A single phenylalanine sits near the end of a helix at the site examined here, among leucines, methionines and a scattering of polar side chains. The target is a phage gp6-like head-tail connector protein from Clostridia, or possibly one domain of it, and the binder is a 126-residue nanobody.

Target sequence: MLITLEEAKEYLKVEYEDEDTLIQTLIDSSEMLCRDIIRRDILPEDAAVKTAVLYAVGVMFENRGTNEETEKMIPTLKNILSSNREEVF

Starting nanobody: EVQLVESGGGLVQPGGSLRLSCAASGRTSYLQAMAWFRQAPGQEREFVAGINLRDGSTLYADSVRGRFTNSRDNSKNTLYLQMNSLRAEDTAVYYCAAAYFSSRDPDDLGKFANYWGQGTLVTVSS

In silico complex, binder last:
């Protein structure tokens, strides 16, 4: 919803259609992941939230990243989204 | 889309061994991690073992370390769990999980895994 297929394909630099179903699945997964991290049912239309969703799509799609980069995805999302997260004390 | 099918569960005596299999099918090339979880009746699902599909590194729960071994066959997209020295407390339904990300935190894998199998029952009993 927040990120369109075309936006994700532009970010990933994918010009062909063979991966459209996979990329849409990764968008859906990344948005769900971000909703859970910020503890909200609806993602705000916020530049940081859009950046987080695209970053997660990129990590999930990229096969050539380092293991450190891929294992840092969740902690990195938590950092990017910290200003959008409801606090628990 | 990905489907996971577990097999290899059954009844075994304490001290015995079983080998579980999880066959992944569909668009599996983007999976980055797979893991085994288990759930005994009346208990929360718990992490057993995980594998990073990019480099083959493994992570084990303390309760199974030294007794269970994760391995995989990349050509067949199959994850194996070799379970040795089985105990009554290992009795549970064992679930395979797969994710488009990797993590060294089992809670992240359990919460955010993209796909789950149906489970296979392991009963360790005299």

That phenylalanine is Phe61. Residues are numbered sequentially along each chain, without an antibody numbering scheme, and every substitution is in the binder. All structures here, and all verdicts on binding, come from computation rather than measurement. Each round is compared with the working design, the best found up to that point.

## Round 1: Asp55 and Ser102

In CDR2, Asp55 lies against the target's Asn67 and hydrogen-bonds to it, while Ser102 in CDR3 hydrogen-bonds to the target's Thr70. What happens with Asp55Lys and Ser102Asp together?

Prediction: The pair is computed to be unfavorable and is dropped. The model cannot place this variant reliably. Disturbing two short polar contacts may be the cause, but neither substitution can be singled out.

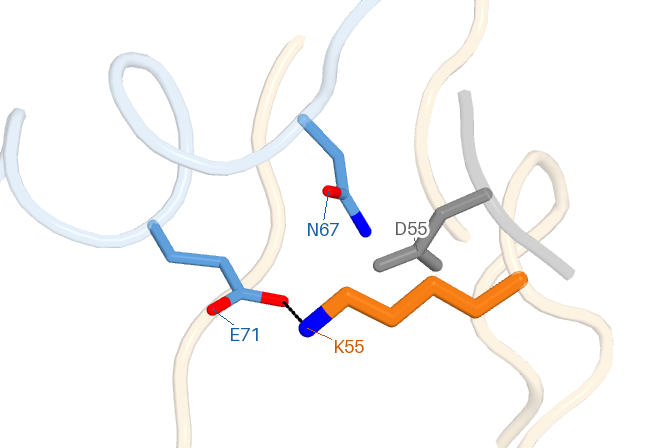
Asp55Lys near Asn67 and Glu71, with the old side chain gray, the new one orange and target residues blue. Dashes in these pictures mark polar contacts in a single prediction; some don't hold up in repeat predictions, and the text doesn't count them.

## Round 2: Arg27 and Asn52

Arg27 in CDR1 touches three target residues: it forms a salt bridge with Glu19, hydrogen-bonds to the Asp18 backbone and rests on Leu22. Asn52 in CDR2 hydrogen-bonds to the target's Glu71. How do Arg27Ser and Asn52Ser fare?

Prediction: This variant is more likely to bind, by the model, and becomes the working design. Ser27 makes no lasting contact, but Ser52 and the binder's Ser57 now both hydrogen-bond to the target's Asn67. The binder's Arg54 trades a backbone bond to Asn63 for one to Thr66, and its Ser102 adds a backbone bond to Thr70. CDR2 may be settling into a better fit, though the credit belongs to the pair.

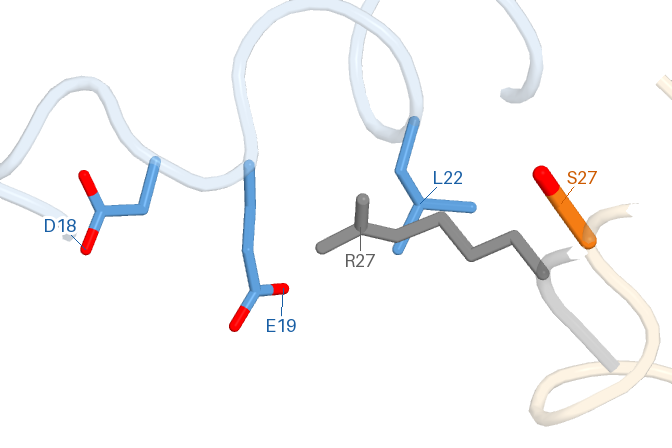
Arg27Ser with the target's Asp18, Glu19 and Leu22.

## Round 3: Tyr30

Tyr30 in CDR1 hydrogen-bonds to the target's Glu19 and lies against its Leu22, Phe61 and Asn63. What does Tyr30Arg do?

Prediction: The substitution is computed to be favorable and is carried forward. Arg30 keeps that packing, forms a salt bridge with Glu19 and adds a hydrogen bond to the Phe61 backbone. Arginine probably suits this spot because its long stem covers nonpolar surface while its charged tip meets the acid. Elsewhere, the binder's Lys111 gains a salt bridge with the target's Asp36.

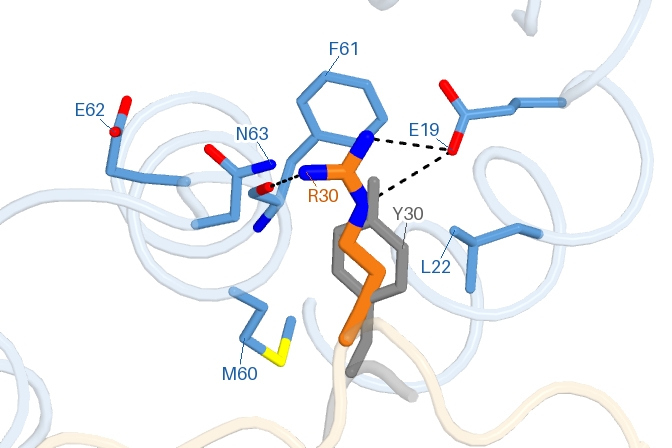
Tyr30Arg among the target's Glu19, Leu22, Phe61 and Asn63.

## Round 4: Phe112

Phe112 in CDR3 rests on the target's Leu33, Asp36 and Ile74. What follows from Phe112Asn?

Prediction: By the model, binding becomes far less likely, so Phe112 stays. No dependable pose emerges. A small amide is presumably a poor replacement for a broad nonpolar ring over leucine and isoleucine.

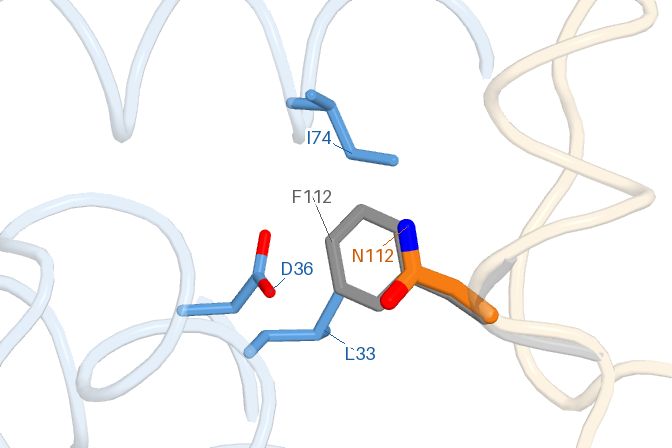
Phe112Asn, overlaid on the earlier design's pose, with the target's Leu33, Asp36 and Ile74.

## Round 5: Asp55

In the working design, Asp55 simply leans on the target's Asn67. How does Asp55Ser compare?

Prediction: It is computed to be strongly unfavorable and is set aside. Ser55 only grazes Asn67. Although the binder's Phe112 gains contact with Met32, its Gln32 loses hydrogen bonds to Thr70 and the Met60 backbone, and its Arg54 loses the bond to Thr66. Aspartate may help hold the loops in position, beyond its modest direct contact.

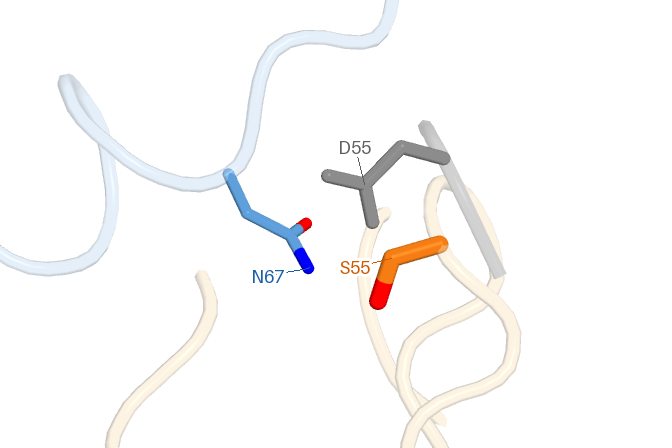
Asp55Ser beside the target's Asn67.

## Round 6: Asp108

Asp108 in CDR3 forms a salt bridge with the target's Lys78 and touches its Ile74. What is the effect of Asp108Tyr?

Prediction: The model finds the variant more likely to bind, and it becomes the working design. Tyr108 spreads across Leu33, Ile74 and Lys78 and hydrogen-bonds to the lysine. Wider packing with a polar link retained seems to outweigh the lost salt bridge. Nearby, the binder's Phe101 shifts its contact from Ile74 to Met60 and its Phe112 picks up Met32, while in CDR2 Arg54 loses its bond to Thr66.

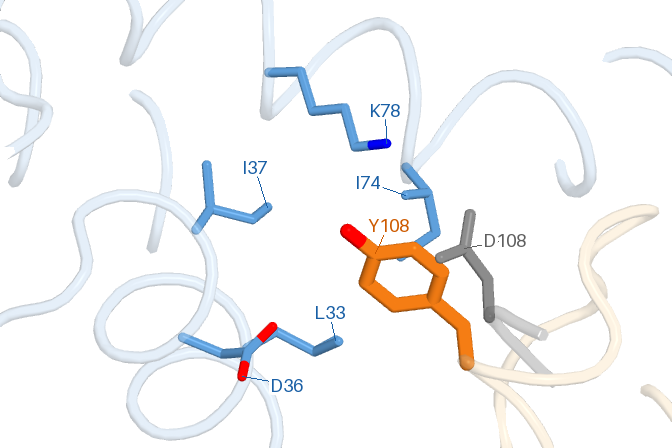
Asp108Tyr with the target's Leu33, Ile74 and Lys78.

## Round 7: Tyr108

Tyr108 now covers the target's Leu33, Ile74 and Lys78, with a hydrogen bond to the last. What about Tyr108Leu?

Prediction: The change is computed to be highly unfavorable, and tyrosine remains. The model finds no convincing arrangement of the complex. Leucine is shorter and cannot hydrogen-bond to Lys78, so nonpolar character alone appears insufficient.

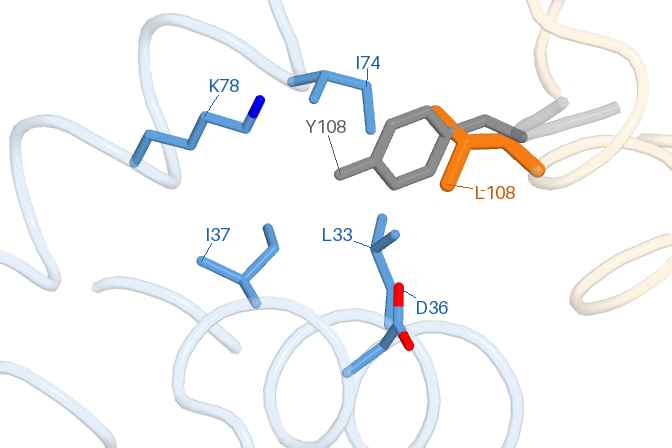
Tyr108Leu near the target's Leu33, Ile74 and Lys78.

## Round 8: Phe101 and Phe112

In CDR3, Phe101 sits on the target's Met60 and Met73, and Phe112 on its Met32, Leu33 and Asp36. How do Phe101Leu and Phe112Tyr perform together?

Prediction: The variant is much less likely to bind, by the model, and is not kept. Both new residues retain the old partners, and Tyr112 even adds a hydrogen bond to Asp36. The binder's Asp55 gains a bond to the target's Asn67, but its Arg54 and Ser57 lose hold of that residue, and Tyr108 stops packing against Lys78. These shifts do not clearly explain so large a drop or show which substitution causes it.

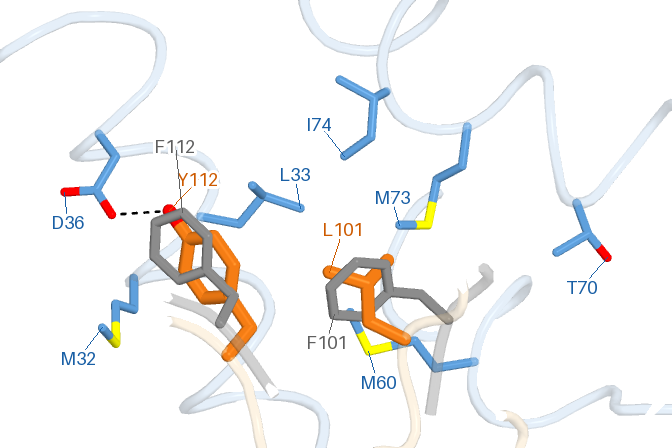
Phe112Tyr and Phe101Leu with the target's Met32, Leu33, Asp36, Met60 and Met73.

## Round 9: Gln32 and Phe101

Gln32 in CDR1 hydrogen-bonds to the target's Thr70 and to the backbone of its Val59 and Met60, while Phe101 covers Met60 and Met73. What comes of Gln32Ile with Phe101Leu?

Prediction: Computed to be very unfavorable, the pair is discarded. The binder's placement becomes uncertain. An isoleucine side chain cannot make glutamine's hydrogen bonds, a plausible cost, but the leucine may contribute too.

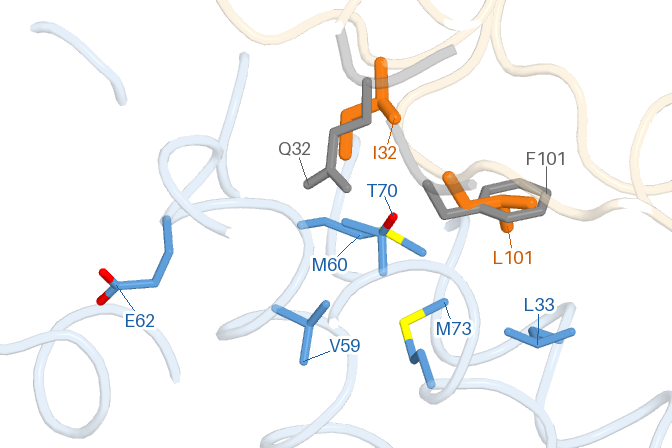
Phe101Leu and Gln32Ile with the target's Val59, Met60, Thr70 and Met73.

## Round 10: Arg30 and Phe101

Arg30 pairs with the target's Glu19, bonds to the Phe61 backbone and lies along Leu22, Phe61 and Asn63. Phe101 still rests on the two methionines. How does the design respond to Arg30Val and Phe101Met?

Prediction: The model makes binding far less likely, and the working design stands. There is no trustworthy pose to inspect. Valine lacks arginine's reach and charge, and methionine lacks phenylalanine's rigid ring, so either could be responsible.

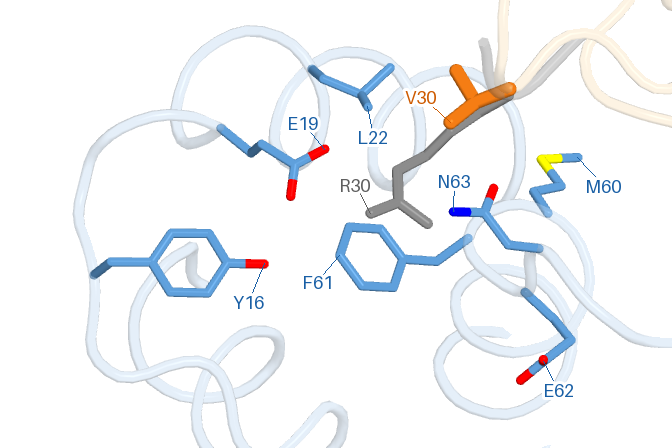
Arg30Val, overlaid on the earlier design's pose, with the target's Glu19, Leu22, Phe61 and Asn63.

## Round 11: Arg30

Arg30 has the same contacts with the target's Glu19, Leu22, Phe61 and Asn63. What does Arg30Gln do?

Prediction: This substitution is computed to be strongly unfavorable, so arginine stays. Gln30 still touches Leu22 and Phe61 but loses the salt bridge, the backbone bond and Asn63. The binder's Gln32 and Arg54 also lose bonds to the target backbone, at Met60 and Gly65 respectively. The position appears to need both length and positive charge.

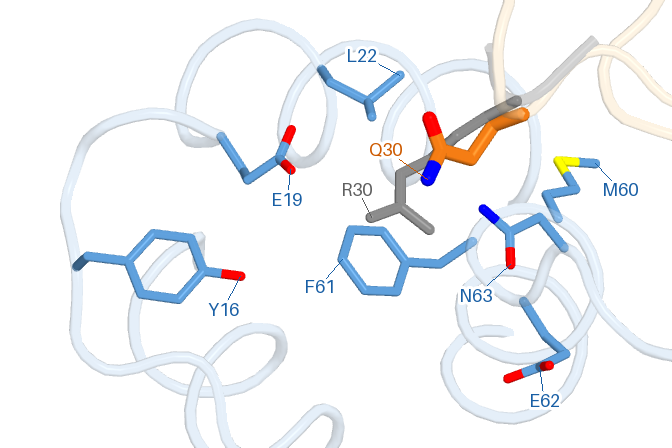
Arg30Gln among the target's Glu19, Leu22, Phe61 and Asn63.

## Round 12: Phe101

The ring of Phe101 lies against the target's Met60 and Met73. What happens with Phe101Tyr?

Prediction: The variant is less likely to bind, by the model, and is dropped. Tyr101 keeps both methionines and reaches Leu33 as well, so the contacts alone do not account for the result. Its hydroxyl may be entering nonpolar surroundings without a hydrogen-bond partner.

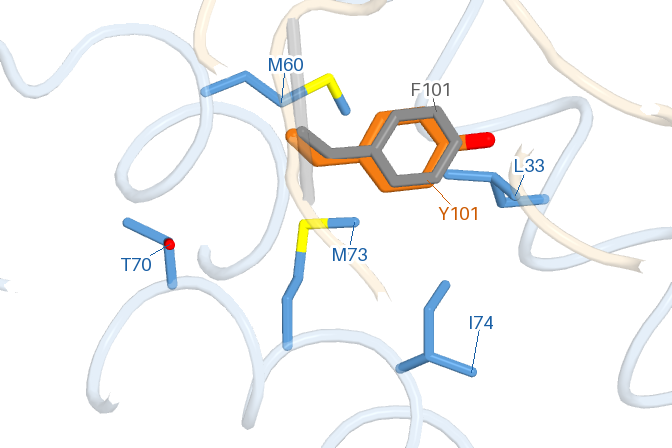
Phe101Tyr with the target's Leu33, Met60 and Met73.

## Round 13: Gln32

Gln32 links the target's Thr70 with the backbone of its Val59 and Met60. How does Gln32Asp fare?

Prediction: The computed effect is highly unfavorable, and glutamine is retained. Asp32 scarcely reaches Thr70 and makes none of the earlier hydrogen bonds, although the binder's Arg54 now touches that threonine. Aspartate is shorter and has no hydrogen to donate to backbone carbonyls, which likely explains the loss.

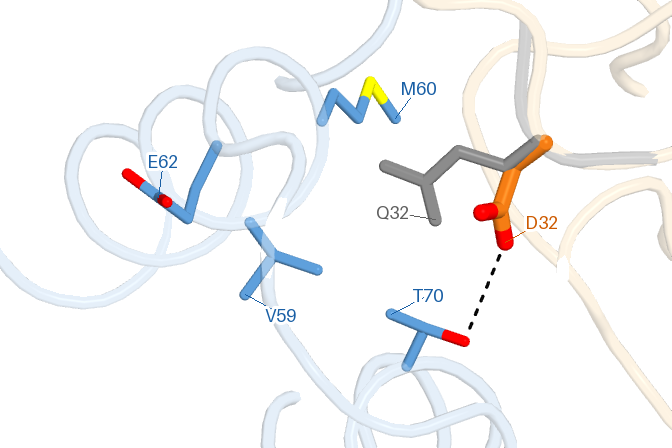
Gln32Asp near the target's Val59, Met60 and Thr70.

## Round 14: Ser52 and Ser57

Both of these CDR2 serines hydrogen-bond to the target's Asn67, and Ser52 also nestles against it. What follows from Ser52Gly and Ser57Trp?

Prediction: Binding is much less likely in the model, and both serines stay. Neither new residue holds a consistent contact. The binder's Arg54 also comes away from Asn67, and its Gln32 loses the bond to Met60. The polar cluster around Asn67 seems to matter, though the two substitutions cannot be weighed separately.

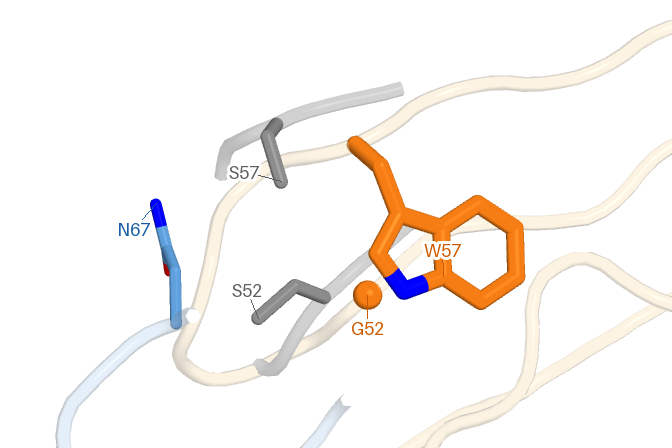
Ser57Trp and Ser52Gly beside the target's Asn67.

## Round 15: Arg104 and Phe112

In CDR3, Arg104 lies against the target's Glu71 and forms a salt bridge with it, while Phe112 covers Met32, Leu33 and Asp36. What do Arg104Lys and Phe112His do together?

Prediction: They are computed to be very unfavorable and are not adopted. The model settles on no reliable complex. Lysine keeps the charge with a smaller head group, and histidine keeps a ring but a more polar one. Either difference could matter.

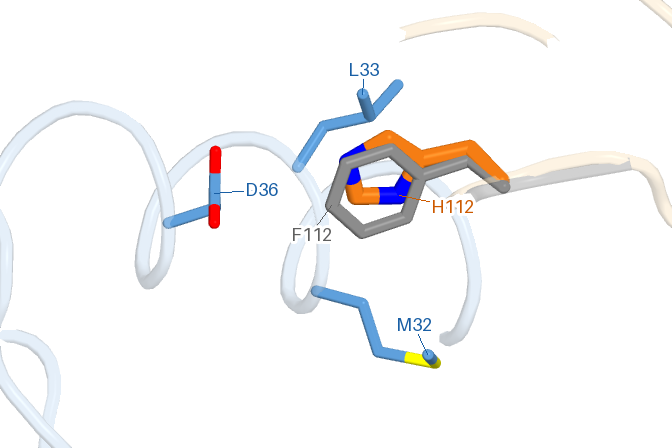
Phe112His, overlaid on the earlier design's pose, with the target's Met32, Leu33 and Asp36.

## Round 16: Tyr108

Tyr108 contacts the target's Leu33, Ile74 and Lys78 and hydrogen-bonds to the lysine. What is the effect of Tyr108Phe?

Prediction: By the model, the variant is far less likely to bind, so tyrosine is kept. Phe108 still touches Ile74 and Lys78 but loses Leu33 and the hydrogen bond, and the binder's Gln32 loses its bond to Met60. Only the hydroxyl differs. With the aspartate and leucine results, this suggests that the position needs a ring and a polar tip together.

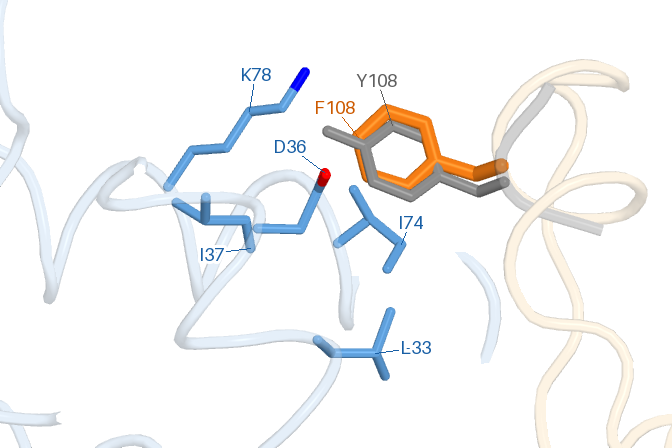
Tyr108Phe with the target's Leu33, Ile74 and Lys78.

## What the target wants

The best design overall comes from round 6 and carries Arg27Ser, Tyr30Arg, Asn52Ser and Asp108Tyr. The model rates it far more likely to bind than the starting nanobody and is confident of its interface.

Final nanobody: EVQLVESGGGLVQPGGSLRLSCAASGSTSRLQAMAWFRQAPGQEREFVAGISLRDGSTLYADSVRGRFTNSRDNSKNTLYLQMNSLRAEDTAVYYCAAAYFSSRDPDYLGKFANYWGQGTLVTVSS

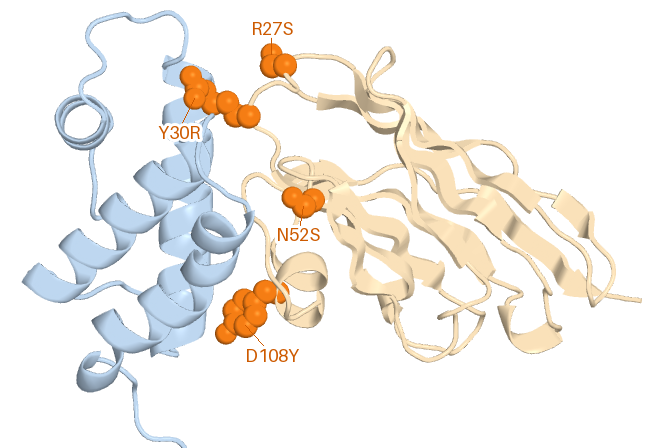
The whole final complex, with the target pale blue, the binder pale orange and the side chains that differ from the start as orange spheres.

In CDR1, the predictions favor a long, positive arginine at position 30, lying over the target's Leu22 and Phe61 and pairing with Glu19. At position 32 they favor glutamine, whose amide reaches the target's backbone and Thr70. In CDR2 they favor small polar residues around the target's Asn67, with serines at 52 and 57 and aspartate at 55.

In CDR3 they favor aromatic rings over the target's nonpolar helical surface: phenylalanine at 101 on Met60 and Met73, phenylalanine at 112 on Met32 and Leu33, and tyrosine at 108 covering Leu33 and Ile74 while bonding to Lys78. The binder's Arg54, Tyr100, Ser102, Arg104, Lys111 and Asn114 also contribute contacts, but none is varied alone.

The predictions argue against shortening the side chains at 30, 32 and 55, adding polarity at 101 or 112, and removing the hydroxyl at 108. They do not favor every salt bridge or extra contact, since the best design gives up two of the starting salt bridges. What they favor is a side chain that fits both the nonpolar surface beneath it and the polar group at its tip.